# Design review: a minibinder against a HutD family protein

The binder covered a surface of loops and neighbouring strands on a HutD family protein from Enterobacterales, including a patch rich in phenylalanine and proline. All structures and binding outcomes described here were predicted, not measured.

Target sequence: MRTRFAYEQLPVSRWRNGGGETREIISYPPGEVQFAWRASIATISADGPFSPFPGIDRVITLLHGDSVVLESEHAQQRLTPLQPWAFPGEWAVEAKISGSCQDFNIMTRRDSWRSAVSIAQHVVSSEHGVAWVVAGTWQTASGEMLAVNQGIWWLDEPTQLAPQTPDAQLLFVALSRVE

Starting binder, 66 residues: MVTFEEAKERLEALLDFYKRTGVEDDEADKYFREADDMIESGKLTDDEKNELLDLIFSIYKLEGYQ

The two are predicted to dock like this:
């Protein structure tokens, strides 16, 4: 199973508090409220809390904006663009911003899935994953072409992506089942 | 400390209130914390944990996954 997507096609959920919105890429398995893993792009437009997610590991990567601090009783973390930051979903996190920002999120159920998140400039592959083009163009081994603000996710279908331009940057999520 | 049945009933009430009104109850943070404490306690069966998690994630879906 392999699906391409573009930013403008993603369904939008506005946050209850009005402080942002979430664009869902995929929630696996489909139709289950207790997802095994979920990928999304959020826009944060005001200070406010994140929902805590019991049993979930999260990795957040700032895509746009540069004044985001995530505060909790456990940490005070300034997000650096294109540097993934991992945290347990149970943390009561509050975002402090000085301008609208956009981030990529991957959530995995701790007892069944793991994620490895990187910004790639070379060929990558995995059996399951999510990829989001940050810069340049990318192509799958099967010939699918991806540009900025486009991506692809796959499950049980080995997928390889290669950079096609010298400026290429890919947010690459390798997913694996916990044994 | 609240019981499993109390935590469940409080989350059910939050979910129902949210569905009817679109407005989260002022007690929501308290009820989520009670449920989280129960889940982390190690005292729940797998079925009991699943019931609380179903309710929590259903509420978060309605909130837009903040």

At the start, the binder's third helix laid Leu53, Ile56, Phe57 and Tyr60 across the target loops around Gln34 and Phe53. Its tail, Gly64 to Gln66, reached target Trp15, Thr22 and Ser51.

## 1. E63R

The first swap, E63R, ranked far higher than the starting design and became the current lead. At the end of helix 3, glutamate and arginine made the same backbone-to-backbone hydrogen bond with target Arg16. The gains lay in the binder's tail: Tyr65 met target Pro49, and the backbones of Tyr65 and Gln66 bonded to target Ser51 and Arg58, respectively. Reversing the charge may have helped indirectly, by reseating the tail.

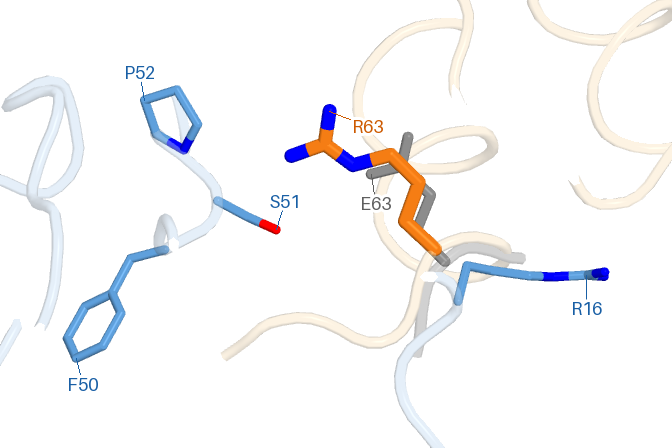
E63R, with the old side chain in gray, the new in orange, and target Arg16, Phe50, Ser51 and Pro52 in blue. Dashes in these pictures mark polar contacts in a single prediction; a bond that most other predictions lack is treated as absent in the text.

## 2. F57L

F57L was predicted to impair binding severely. From helix 3, the phenylalanine had nestled among target Val33, Gln34, Phe35, Phe53 and Ile56. The leucine variant could not be placed reliably; plausibly, a smaller, branched side chain could not substitute for the flat ring.

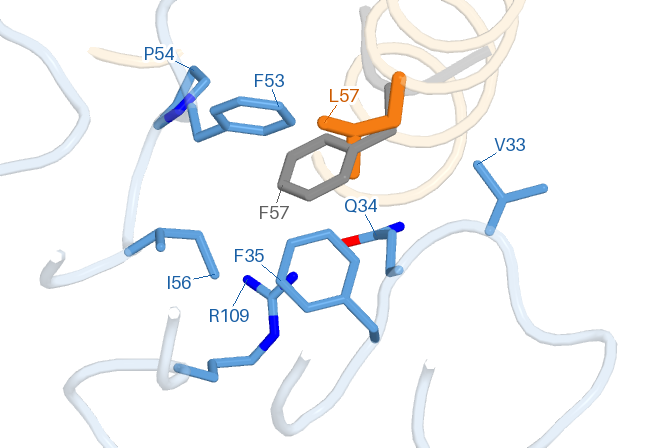
F57L beside target Val33, Phe35, Phe53 and Ile56.

## 3. Q66M

Predicted affinity decreased with Q66M. The binder's terminal glutamine had rested against target Trp15, Ala42 and Phe50 and hydrogen-bonded to Asp103 and Asn105. Methionine kept that packing and also reached target Ile44 and Ile60, but lost both side-chain bonds. The extra nonpolar contact apparently did not make up for the amide.

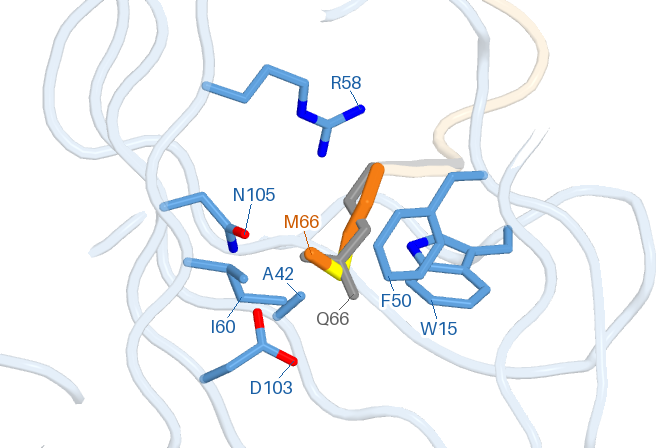
Q66M among target Trp15, Ile60, Asp103 and Asn105.

## 4. G64L

G64L made a much poorer predicted binder. Just beyond helix 3, the glycine backbone had hydrogen-bonded to target Trp15 and Thr22. No dependable pose emerged with leucine. The tail may need the close approach or unusual backbone angles that glycine allows.

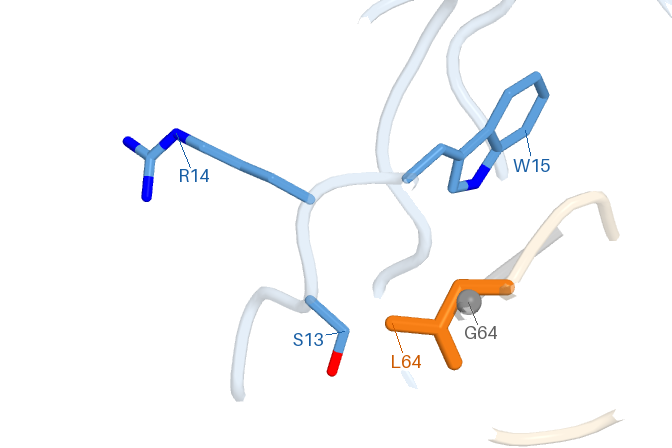
G64L next to target Ser13, Arg14 and Trp15.

## 5. F57Y

F57Y ranked far below the current lead. Tyrosine retained most of the ring's contacts and hydrogen-bonded to the backbone of target Pro54, but no longer touched target Ile56. Fitting a hydroxyl into this largely nonpolar site probably cost more than the bond returned.

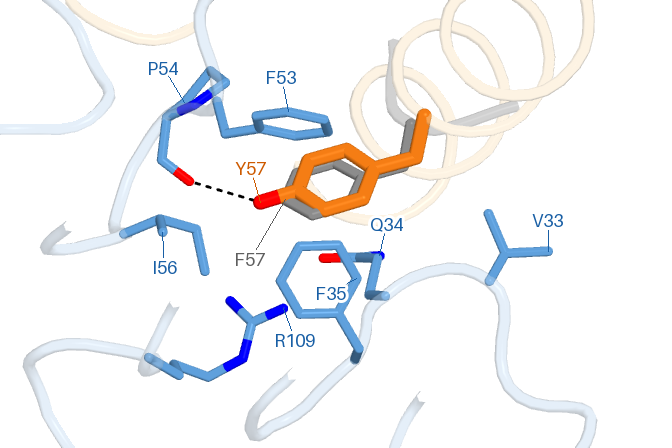
F57Y with target Phe35, Phe53, Pro54 and Ile56.

## 6. Q66Y

With Q66Y, predicted affinity decreased sharply. Tyrosine still lay against target Trp15, Ala42 and Phe50, but bonded to the backbones of Asp103 and Asn105 instead of their side chains. The main-chain bond to target Ser51 disappeared, suggesting that the bulky ring displaced the tail.

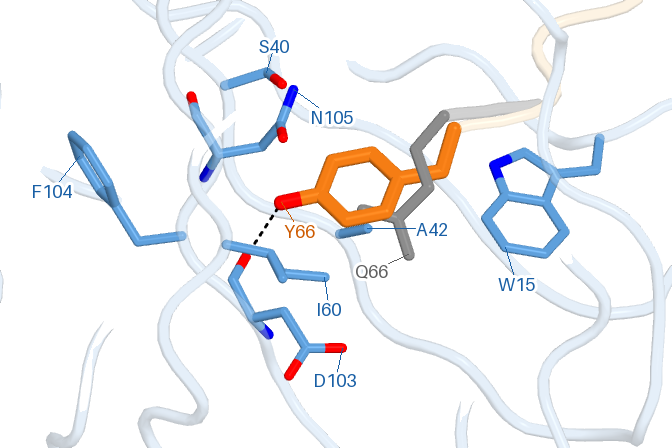
Q66Y among target Trp15, Ala42, Asp103 and Asn105.

## 7. Q66T

Q66T was predicted to impair binding greatly. Threonine touched target Trp15 and bonded to the Ser51 backbone, but lost glutamine's links to Ala42, Phe50, Arg58, Asp103 and Asn105. Binder Tyr65 also left the target's Trp15 loop. Although polar, threonine seemed too short to reach glutamine's partners.

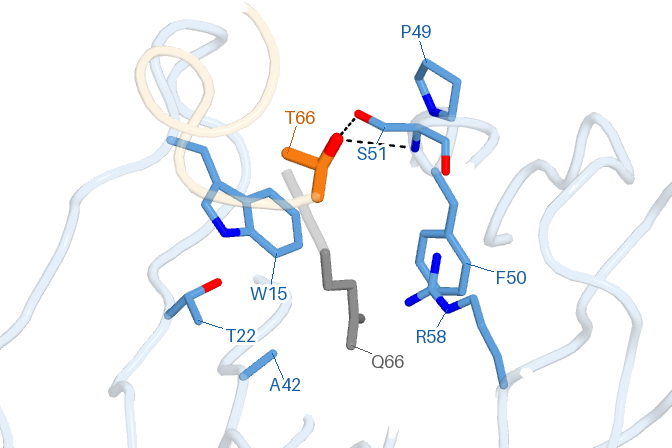
Q66T near target Trp15, Ala42, Phe50 and Ser51.

## 8. G64N

The G64N variant ranked far lower. Asparagine added hydrogen bonds to target Ser13 and Arg14 and kept the backbone bond to Trp15, while the one to Thr22 was lost. Together with step 4, this suggested that glycine's geometry mattered more than anything these side chains offered.

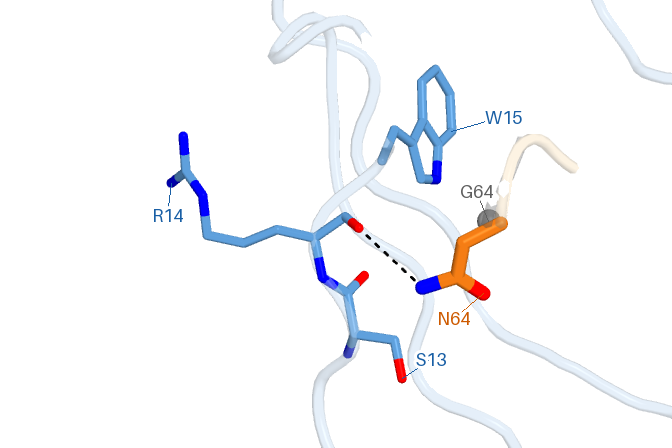
G64N alongside target Ser13, Arg14 and Trp15.

## 9. Y60A

Y60A was predicted to improve binding and joined E63R in the current lead. On helix 3, tyrosine had covered target Ser51, Pro52 and Phe53 and bonded to the Pro52 backbone; alanine touched only Phe53. However, binder Phe32 now met target Pro52, and binder Tyr18 met target Arg16. Removing bulk may have let the other helices settle closer, even though binder Asp36 approached the like-charged target Glu90.

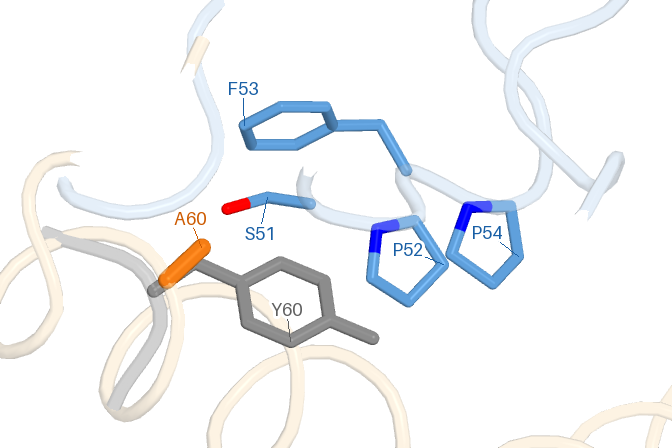
Y60A beside target Ser51, Pro52, Phe53 and Pro54.

## 10. Y65L

Y65L gave a better predicted binder, making E63R+Y60A+Y65L the current lead. In the tail, leucine preserved tyrosine's packing against target Trp15, Pro49 and Phe50 and its backbone bond to Ser51, giving up Asn17. Target Arg16 gained a bond from the backbone of binder Thr21 and lost its packing with binder Tyr18. A compact hydrophobic side chain appeared sufficient here.

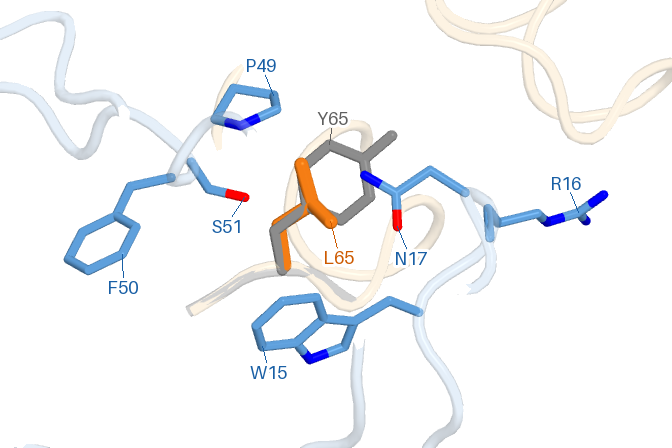
Y65L with target Trp15, Asn17, Pro49 and Phe50.

## 11. L53E

L53E left the ranking essentially unchanged and was not carried forward. The helix 3 leucine had leaned on target Gln34 and Pro54, which glutamate only grazed. Binder Ile39 and Phe57 picked up contact with target Pro54, and binder Ile56 with target Pro52, perhaps offsetting the loss.

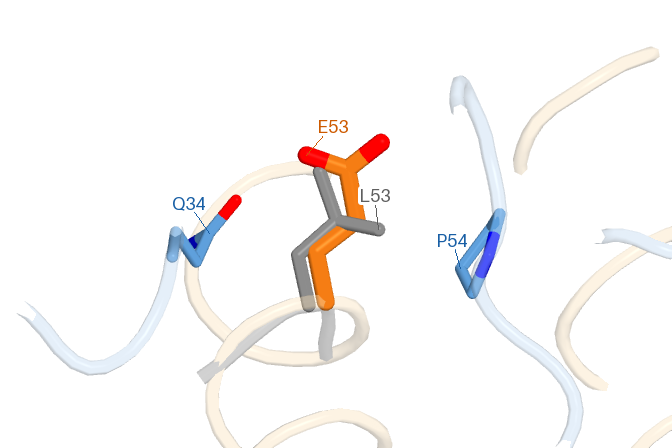
L53E next to target Gln34 and Pro54.

## 12. A60K

A60K brought a large decrease in predicted affinity. Lysine traded alanine's contact with target Phe53 for packing on Pro52 and a bond to its backbone. Binder Phe32 lost that proline, and binder Tyr18 and Thr21 lost their backbone bonds to target Arg16, though Gly22 gained one. The long side chain probably undid the fit that alanine had allowed.

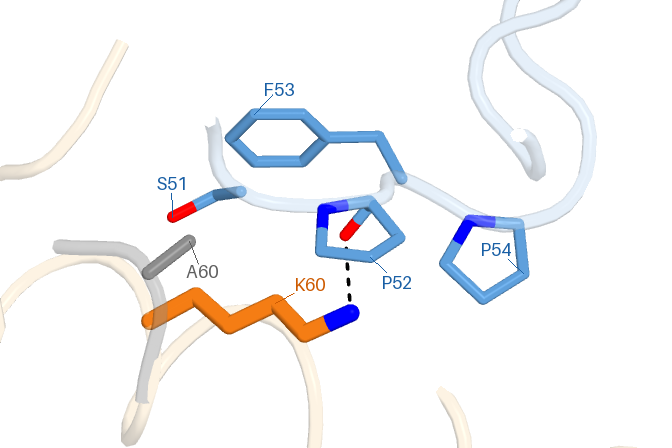
A60K near target Ser51, Pro52 and Phe53.

## 13. F57W

F57W produced a far poorer predicted binder. Tryptophan touched the same target residues as phenylalanine, but hydrogen bonds vanished elsewhere: from binder Thr21, Asn50 and Gly64 to target Arg16, Gln34 and Thr22, respectively. Accommodating the larger ring may have shifted the whole binder.

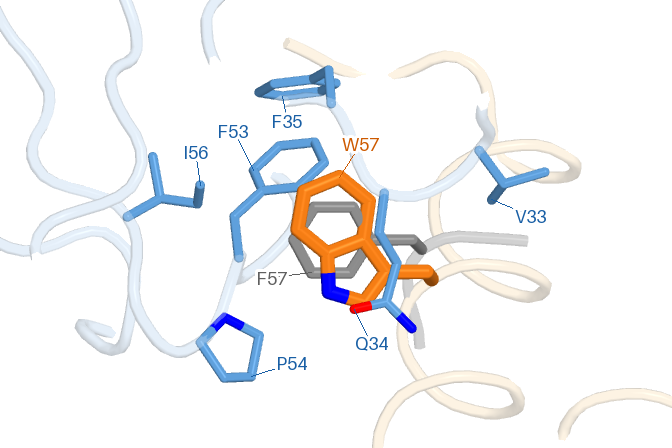
F57W among target Val33, Gln34, Phe35 and Phe53.

## 14. F57N

F57N ranked much lower than the current lead. The prediction settled on no trustworthy arrangement, so new contacts could not be read. A small polar amide was presumably a poor match for the hydrophobic site around target Phe35, Phe53 and Ile56.

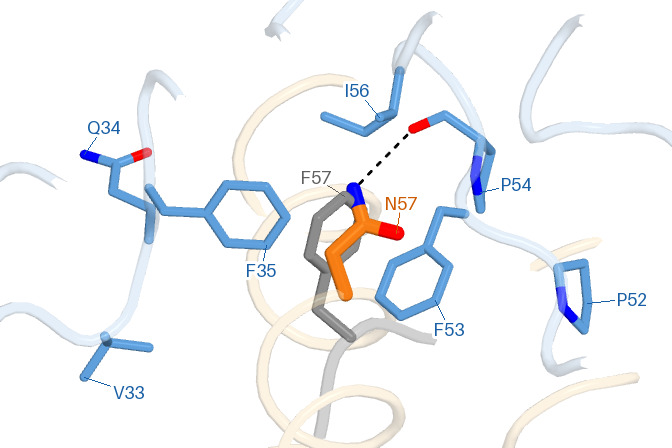
F57N with target Val33, Phe35, Phe53 and Ile56.

## 15. E24H

E24H was predicted to impair binding substantially. In the loop after helix 1, glutamate had only brushed target Asn17 and Pro49; histidine packed against Asn17. Binder Leu65 lost target Phe50, and target Arg16 exchanged its bond to the backbone of binder Thr21 for one to Leu62. These rearrangements may have contributed, but did not clearly explain so large a drop.

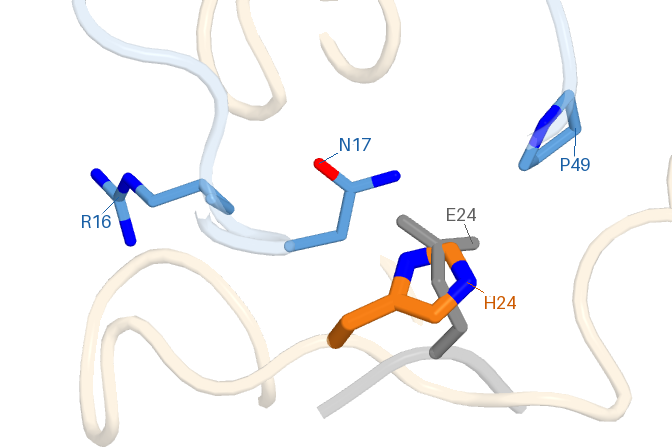
E24H beside target Arg16, Asn17 and Pro49.

## 16. A60L

Predicted affinity decreased steeply with A60L. Leucine touched target Pro52 as well as Phe53. As with lysine, binder Phe32 lost Pro52, and binder Tyr18 and Thr21 lost their backbone bonds to target Arg16. The same pattern from a charged and a nonpolar swap pointed to size as the likely cause.

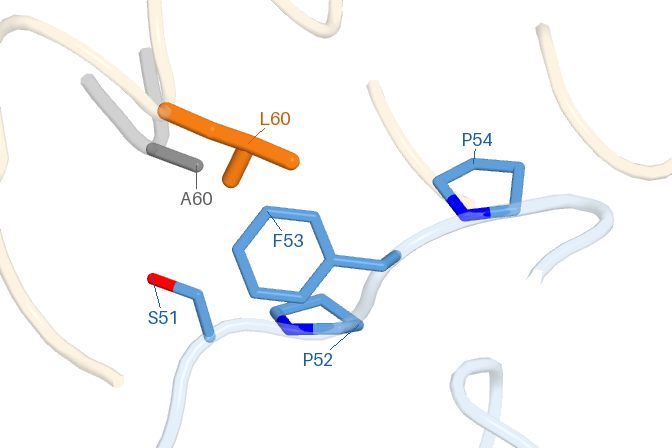
A60L alongside target Pro52, Phe53 and Pro54.

## 17. E24F

E24F ranked lower than the current lead. Phenylalanine made only glancing contact with target Pro49 and none with Asn17, and the bond between binder Thr21 and target Arg16 was again lost. Glutamate may have helped indirectly, through loop shape or its negative charge near that arginine.

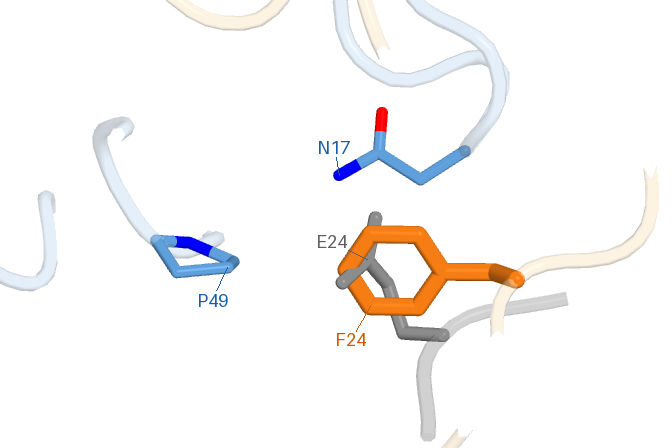
E24F near target Asn17 and Pro49.

## The final design

The best design was E63R+Y60A+Y65L, reached at step 10. It ranked far higher than the start, and its interface was predicted with confidence.

Final sequence: MVTFEEAKERLEALLDFYKRTGVEDDEADKYFREADDMIESGKLTDDEKNELLDLIFSIAKLRGLQ

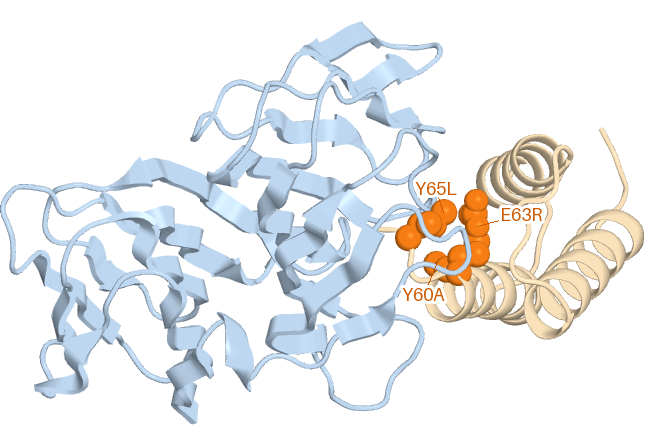
The final complex, with the target in pale blue, the binder in pale orange and the side chains changed by E63R+Y60A+Y65L as orange spheres.

## What this target wants from a binder

The predictions favored two anchors. Binder Phe57 filled the hydrophobic site around target Phe35, Phe53 and Ile56, where smaller, larger and more polar replacements all ranked far lower. Binder Gln66 offered an amide with the reach to bond to target Asp103 and Asn105, and outranked methionine, tyrosine and threonine.

Between those anchors, the predictions preferred a small alanine at binder position 60, arginine over glutamate at 63, glycine at 64 and leucine over tyrosine at 65. This combination accompanied backbone hydrogen bonds to target Trp15, Arg16, Thr22 and Ser51. Binder position 53 tolerated glutamate, whereas Glu24 was worth keeping despite its slight contact.

The changes to avoid, on these predictions, were bulk at 60, a side chain at 64 and a ring at 24. Several swaps gained local contacts yet ranked lower while losing hydrogen bonds elsewhere, so the fit of the whole interface appeared to count for more than the contacts of any one residue.